# Mutations in a minibinder against a Bacteroidota TatD family hydrolase

The target was a TatD family hydrolase from Bacteroidota.

Target sequence: MFVDTHSHIYSPEFNIDRTEVVNRATTSGIKKIVLPNIDSSSIKPMLDLSASYPNVCYPLIGLHPTSVKEDFRNELEIVRFWLDRHQFFGIGEIGLDLFWDQTFVEEQTEVFRVQLQWAKERKLPVVIHVRDSFEEVFEEVGKAADENLRGVFHSFTGTLKQAEQIINWGFKLGVNGIVTFKNAGVDKVIAQIDPKHLLLETDSPYLAPVPFRGKRNESAHIIQVAAKVAELHNTTPEEIAEITTKNAEEMFGI

Starting minibinder: DDDDDDDEDDPIMDEIMVQFGGNRAALRAFAAHIAEQLRRMPDSNSPRARRFRRILRRLRRELAQ

Here is the predicted structure of the unmutated complex.
């Protein structure tokens, strides 16, 4: 049995077949799916999905760095409003994305700091997005790190040294379909990391693992991610599922 | 076996195509955005600039089909 720790199956890409996507996941052995938020526009779709599948879909609340624009204070107010009124299993998706647009670096950093503090106040884990921003994210996490800050660096594509720093802070590393991509290099790093430090995820609808690459991803495909991690560690997918599912349930209280 | 070009296995292209690939107008607008970002970069030989040129080349191939 698996947990998909990072999925956006509430997004419009699934409007036609969302119910079938969830059913395929559960019949394939995925017992829980974590749903990180994007921004104010995604909150209702995310909560509607979690209400329809309360024992499968677990919502997080947060403002994604790519949604941080000049109006970020309004977005943060909306996210905080929901954090105060609804049960969430973590603060996410948060972080910095300096690949797509660097206009709002300072605003992204402020939003990240605020949400790290919210997570510490509420004793909730964080789900951290890093894209071309390890140095900046590490600076902010390093300043905030203490016994009340825990979480996952989702979609980890960093070096072994970066992985070691993340582990030293007590964080987990999120592994998705990129681990199956031949020339992405993630497999070589993940092979050197004890599975007790890993969470499995899909990042649906993105990053479908081999052999589904190029298609819309879905949580059922986490099985391919697990199989690759098992291969890298000379063990069975069932053992990887047991270890990473325990990690996920402990992290998110699910 | 495809070991001859590390640049062709960039996962960012997978994300771009899921996000924009089903809508040619959106894909074209995104390609224009990448081209504009590239023109505004202070260092045209930075790793970011080189990656954006690769992405733009791939996007133009998609749009030419």
């Amino acid at each position: 049995m698996f947990v998909d720790t990072h999925s956006h199956i509430y997004s419009p890409e699934f409007n036609i077949d969302r119910t079938e996507v969830v059913n395929r996941a559960t019949t394939s052995g995925i017992k829980k799916i974590v749903l990180p938020n994007i921004d104010s526009s995604s909150i209702k779709p995310m909560l509607d999905l979690s209400a329809s599948y309360p024992n499968v879909c677990y919502p997080l609340i947060g403002l994604h760095p790519t949604s941080v624009k000049e109006d970020f204070r309004n977005e943060l107010e909306i996210v905080r409003f929901w954090l105060d009124r609804h049960q969430f299993f973590g603060i996410g998706e948060i972080g910095l994305d300096l690949f797509w647009d660097q206009t709002f670096v300072e605003e992204q950093t402020e939003v990240f700091r605020v949400q790290l503090q919210w997570a510490k106040e509420r004793k909730l884990p964080v789900v951290i997005h890093v894209r071309d921003s390890f140095e900046e994210v590490f600076e902010e996490v390093g300043k905030a790190a203490d016994e009340n800050l825990r979480g996952v660096f989702h979609s980890f594509t960093g070096t072994l040294k970066q992985a070691e720093q993340i582990i030293n802070w007590g964080f987990k590393l999120g592994v998705n379909g990129i681990v199956t991509f031949k020339n992405a290099g993630v497999d070589k790093v993940i092979a050197q990391i004890d599975p007790k430090h890993l969470l499995l995820e899909t990042d649906s609808p993105y990053l479908a693992p081999v052999p589904f690459r190029g298609k819309r991803n879905e949580s059922a495909h986490i099985i391919q991610v697990a199989a690759k991690v098992a291969e890298l560690h000379n063990t069975t997918p069932e053992e990887i599922a047991e270890i990473t599912t325990k990690n996920a349930e402990e992290m998110f209280g699910i | 076996d495809d070991d001859d070009d590390d640049d062709e296995d960039d996962p960012i292209m997978d994300e771009i195509m899921v996000q924009f690939g089903g809508n040619r107008a959106a894909l074209r607008a995104f390609a224009a955005h990448i081209a504009e970002q590239l023109r505004r970069m202070p260092d045209s030989n930075s790793p970011r600039a080189r990656r954006f040129r690769r992405i733009l080349r791939r996007l133009r191939r998609e749009l030419a089909q």

All structures and binding outcomes here were predicted by computer rather than measured.

## R48E

The first design replaced Arg48, in binder helix 3, with glutamate. The arginine had hydrogen-bonded to the backbone of target Phe99 and rested against Gln102. Predicted affinity was far lower, and the starting design remained the incumbent. The mutant could not be placed reliably on the target, so its contacts were unknown. Reversing the charge probably removed a hydrogen-bond donor and brought a carboxylate near an already acidic surface.

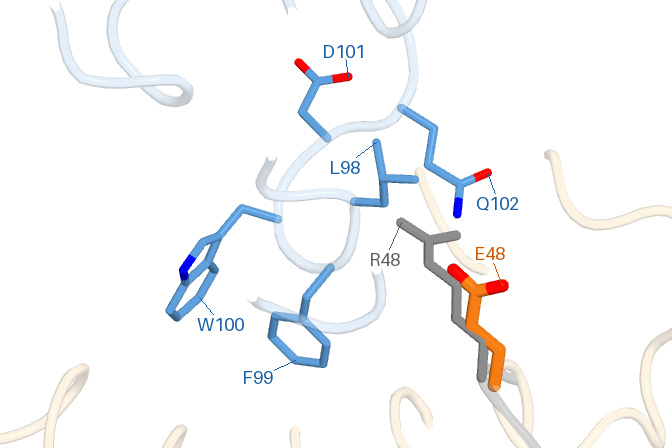
R48E laid onto the earlier pose near target Phe99, Asp101 and Gln102, with the old side chain gray, the new one orange and target residues blue. Throughout, dashed lines are the polar contacts of just the one model drawn; the text goes by what most predictions agree on, which may be fewer bonds.

## F52H

Phe52, also in helix 3, lay against target Phe99 and was changed to histidine. The modelled interface improved, and this design became the incumbent. His52 kept the contact with Phe99 and added hydrogen bonds to its backbone and to target Gln102. Binder Ile16 and Ile34 also reached Phe99, and His33 met target Asp101, although Arg48 left Gln102. A ring with polar nitrogens appeared to suit a loop offering both aromatic surface and exposed backbone.

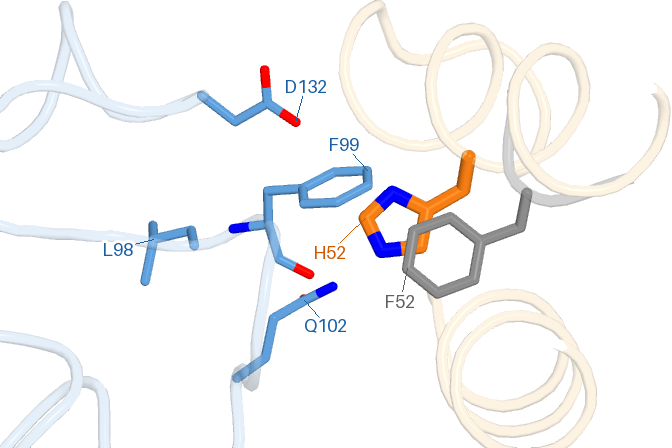
F52H beside target Phe99 and Gln102.

## Q19R

In helix 1, Gln19 only grazed target Trp100 before its mutation to arginine. Computed binding went up, and the mutation was carried forward. Arg19 lay against both Trp100 and Tyr206 of the target, where its long, flat-ended cation may have interacted well with the aromatic rings. The gain came despite lost hydrogen bonds from binder Gln37 to the target Phe99 backbone and from His52 to target Gln102.

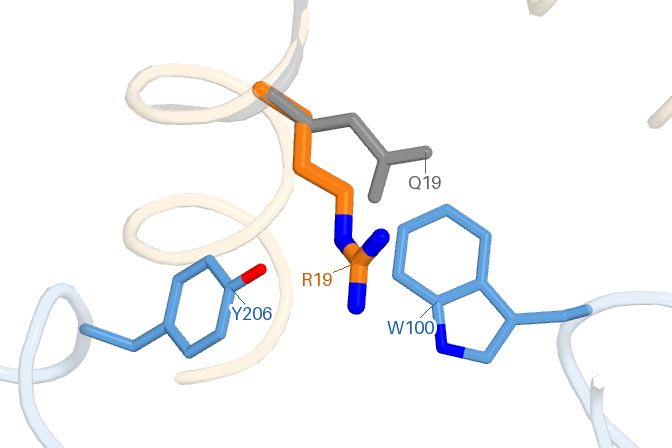
Q19R with target Trp100 and Tyr206.

## D7E

Asp7, near the start of helix 1 and without a persistent target contact, was lengthened to glutamate. Predicted affinity was essentially unchanged, so the incumbent stood. Binder Val18 gained contact with target Pro205, but Glu7 itself still had no lasting partner, which probably explained the neutral result.

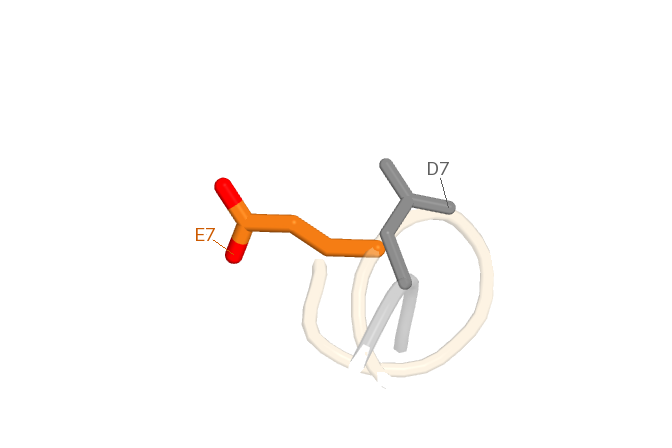
D7E, with no target residue near enough to be drawn.

## R48D and I55L

This design paired two mutations in helix 3. In the incumbent, Arg48 touched target Leu98 and Asp132, hydrogen-bonded to the Asp132 backbone and formed a salt bridge with Glu136, while Ile55 leaned on target Phe99. The modelled interface deteriorated sharply, and both mutations were discarded. No dependable binding geometry emerged. The resemblance to R48E suggested repulsion between Asp48 and the target's acids, but a contribution from I55L could not be excluded.

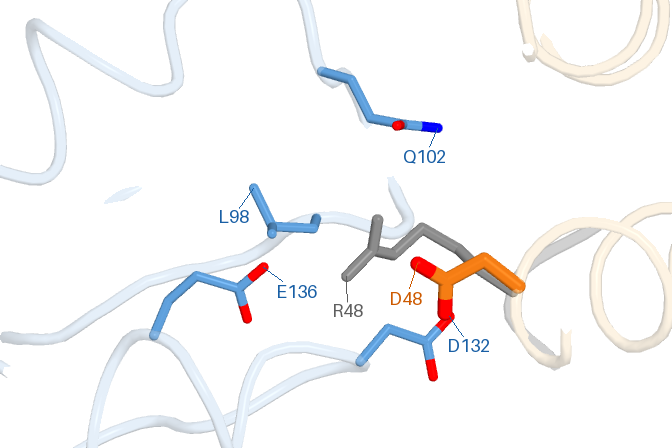
R48D laid onto the earlier pose, with target Leu98, Gln102, Asp132 and Glu136.

## H33R

His33 in helix 2, which hydrogen-bonded to the backbone of target Trp100 and touched Asp101, was exchanged for arginine. The mutation was computed to be unfavorable and was not kept. Arg33 formed no lasting target contact, and binder His52 lost its hydrogen bond to the target Phe99 backbone. Despite the nearby acid, the compact imidazole seemed to fit better than a long, flexible cation.

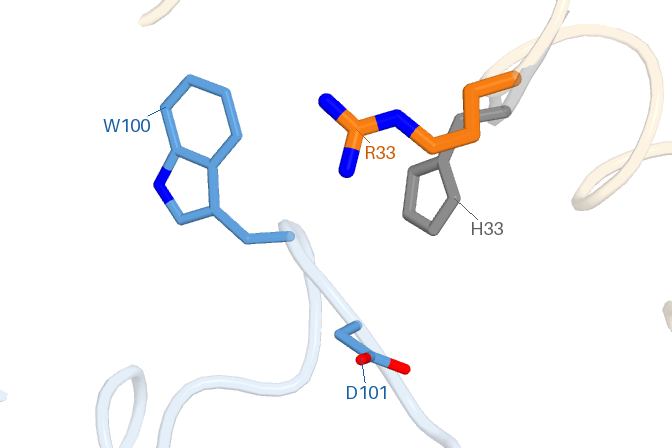
H33R near target Trp100 and Asp101.

## F30Y

Phe30 in helix 2 sat against target Trp100, and mutation to tyrosine added a hydroxyl to its ring. Computed binding went down, leaving the incumbent in place. Tyr30 still touched Trp100, while target Phe99 gained contact with binder Arg51 and lost it with Ile16. The hydroxyl may have been awkward to accommodate, but the contacts gave no clear explanation.

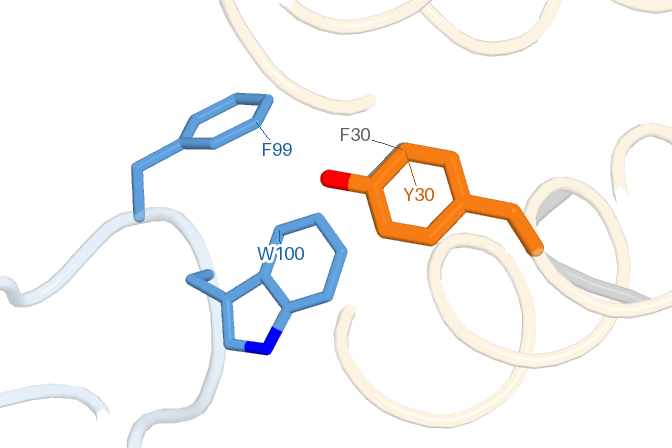
F30Y beside target Phe99 and Trp100.

## F30K

The same Phe30, with its ring against target Trp100, was next replaced by lysine. Predicted affinity held about level, and the incumbent was retained. Lys30 only brushed Trp100. Binder Ile16, Arg19 and His33 lost contact with target Phe99, Trp100 and Asp101, respectively, while Val18 reached target Pro205 and Arg51 reached Phe99. An aromatic ring at position 30 therefore seemed dispensable. Because Ile16 left Phe99 in both mutants, that loss alone could not account for the tyrosine result.

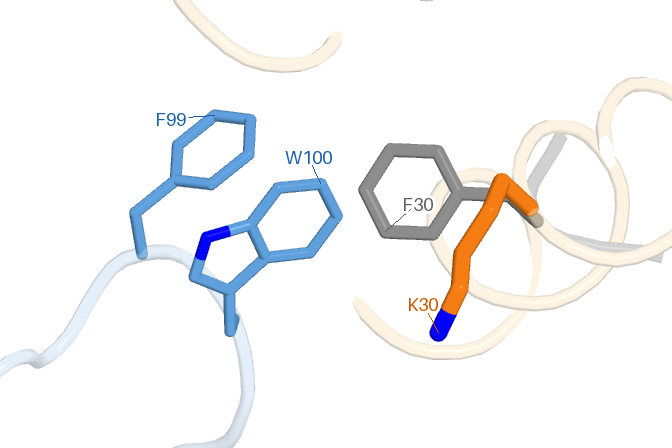
F30K beside target Phe99 and Trp100.

## R19L

Leucine was substituted for Arg19, which spanned target Trp100 and Tyr206 from helix 1. Computed binding fell steeply, and arginine was kept. Leu19 touched Tyr206 but no longer reached Trp100. A hydrophobic side chain was apparently insufficient at this aromatic site, where length, positive charge or both seemed to matter.

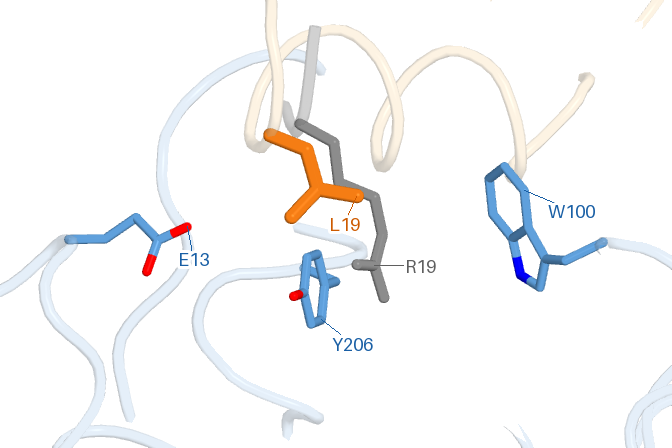
R19L with target Glu13, Trp100 and Tyr206.

## D9Q

Asp9 in helix 1 touched target Asn183 and formed a salt bridge with Arg213; this design made it glutamine. The modelled interface neither improved nor deteriorated appreciably, and the mutation was not adopted. Gln9 traded those contacts for a backbone-mediated hydrogen bond with Arg213, and binder Val18 met target Pro205. The new contacts may have offset the lost charge pair.

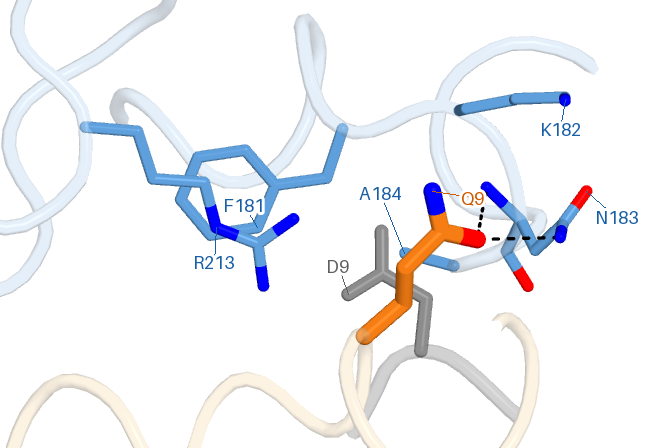
D9Q near target Asn183 and Arg213.

## I12L and Q37N

Ile12 in helix 1, nestled among target Phe99, Trp100 and Arg131, became leucine. Gln37 in helix 2, which touched target Asp101 and hydrogen-bonded to the Gln102 backbone, became asparagine. Together they gave lower predicted affinity, and neither was retained. Leu12 kept the same neighbors, whereas Asn37 bonded to the target Phe99 backbone instead, and binder Ile16 lost contact with Phe99. The shorter amide was a plausible cause, although this design could not separate the two mutations.

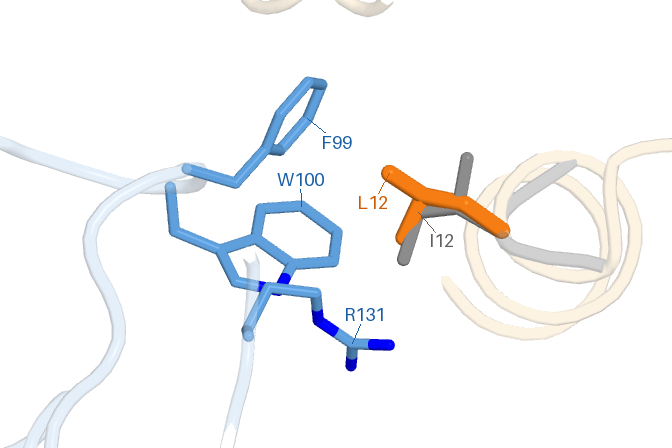
I12L among target Phe99, Trp100 and Arg131.

## D7E and P11I

Two mutations were combined in helix 1, at Asp7, which had no regular partner on the target, and at Pro11, which contacted target Ile178 and Phe181. The pair was computed to be favorable, and this design became the incumbent.

The binder shifted on the target. Glu7 now met target Asn183 and Ala184 and formed a salt bridge with Arg213, as binder Asp9 gave up Asn183 and Arg213. Ile11 rested on Phe181. Elsewhere, Asp14 reached target Gly214, Val18 reached Pro205 and His33 hydrogen-bonded to Asp101, while binder Ile12 left Arg131. Since D7E alone had been neutral, P11I appeared necessary, either by itself or in cooperation with Glu7. Removing the proline may have let the helix settle differently and brought the glutamate within reach.

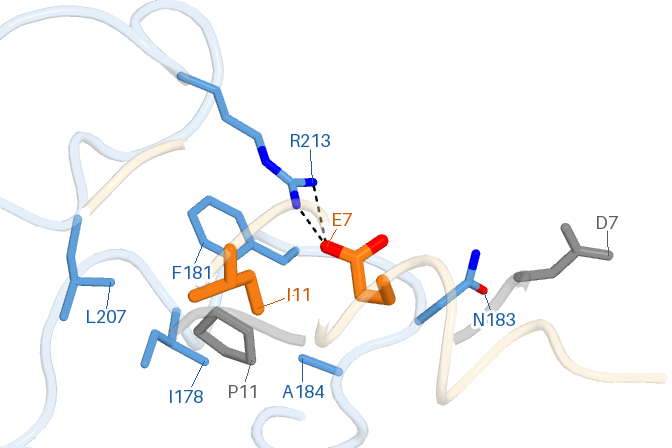
P11I and D7E near target Phe181, Asn183, Ala184 and Arg213.

## I12L

Ile12, now in contact with target Phe99 and Trp100, was changed to leucine on its own. Computed binding scarcely moved, and isoleucine stayed. Leu12 touched the same rings. Hydrogen bonds from binder His33, Gln37 and Arg48 to this target loop were rearranged, and Asp14 lost target Gly214. Either isomer seemed adequate, which pointed toward Q37N as the cause of the earlier loss, though the background had since changed.

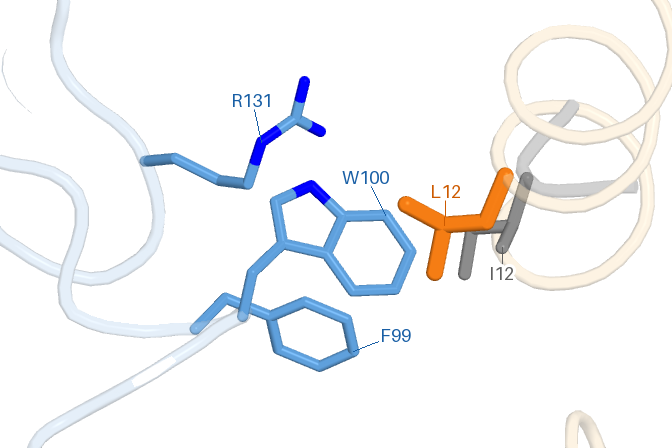
I12L with target Phe99, Trp100 and Arg131.

## R24K

Arg24 in helix 2 had no sustained contact with the target and was mutated to lysine. The exchange was computed to be neutral and was not carried forward. Lys24 likewise stayed clear of the target, so little effect was to be expected from swapping one cation for another.

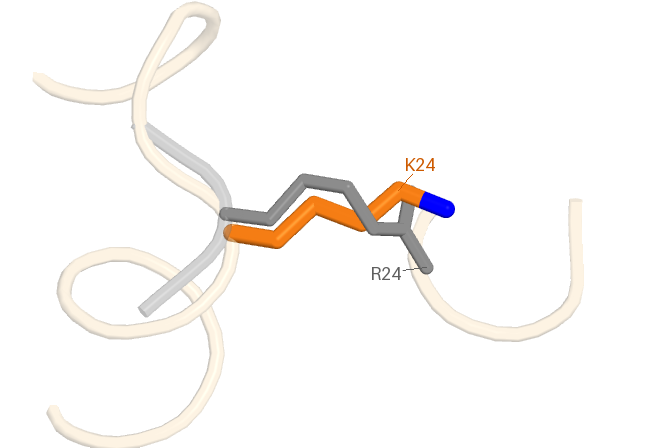
R24K, with no target residue close enough to show.

## E7W and R19N

Glu7, which touched target Asn183 and Ala184 and paired with Arg213, became tryptophan. Arg19, which in this pose only skimmed target Glu13 and Tyr206, became asparagine. The modelled interface deteriorated, and the incumbent was unchanged.

Trp7 spread over target Ile178, Phe181, Asn183 and Ala184, and Asn19 hydrogen-bonded to Tyr206. Binder Ile11, Glu15 and Val18 also gained contacts. However, target Arg213 lost its salt bridges with both Glu7 and Asp14, and binder His33 lost its hydrogen bond to target Asp101. These polar losses may have outweighed the added packing, but neither mutation was tested separately.

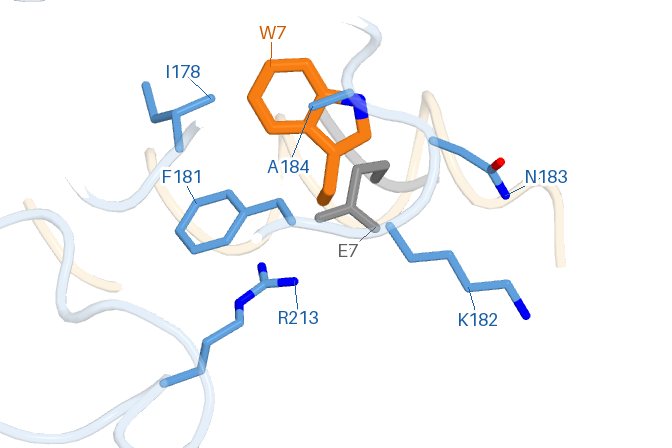
E7W near target Ile178, Phe181, Asn183, Ala184 and Arg213.

## R61K

Lysine replaced Arg61, a residue late in helix 3 that did not consistently touch the target. Predicted affinity was about the same, and the incumbent stood. Lys61 was equally uninvolved, consistent with a conservative change outside the interface.

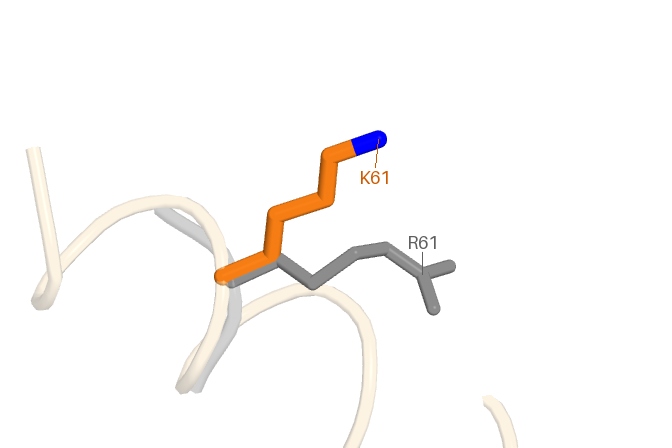
R61K, with no target residue within drawing distance.

## The final design

The best design carried D7E, P11I, Q19R and F52H. Its predicted affinity was far higher than that of the starting design, and its interface was modelled with confidence.

Final sequence: DDDDDDEEDDIIMDEIMVRFGGNRAALRAFAAHIAEQLRRMPDSNSPRARRHRRILRRLRRELAQ

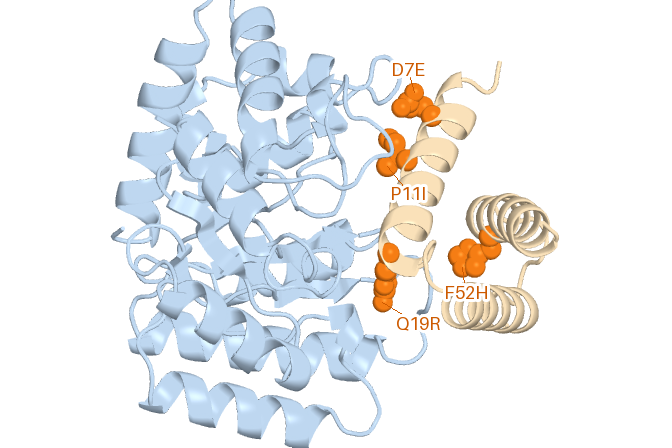
The final complex, with the target pale blue, the binder pale orange and the side chains that differ from the start as orange spheres.

## What the predictions favored

The modelled interface centered on the target loop bearing Phe99 and Trp100. The predictions favored a nonpolar surface against these rings, supplied by binder Ile12, Ile16, Ile34 and Ile55, with polar groups at its edge. Histidine was preferred at positions 33 and 52, which in the final model hydrogen-bonded to target Asp101 and the Trp100 backbone, respectively. Binder Arg48 also bonded to the loop backbone, and Arg51 paired with target Asp132.

Along helix 1, the best design presented acids to the target's arginines, Glu7 and Asp14 to Arg213 and Glu15 to Arg131. Nonpolar Ile11 met target Phe181, and Val18 met Pro205 and Tyr206. Arginine was favored at position 19, although its contacts were faint in the final pose. Several of these residues were never varied, so their roles rested on modelled contacts alone.

The predictions argued most strongly against an acid at binder position 48 or leucine at 19. They also disfavored arginine at 33, tyrosine at 30 and, less certainly, shortening Gln37 or trading the Arg213 salt bridges for bulk. Conservative swaps at positions 12, 24 and 61 made little difference to computed binding.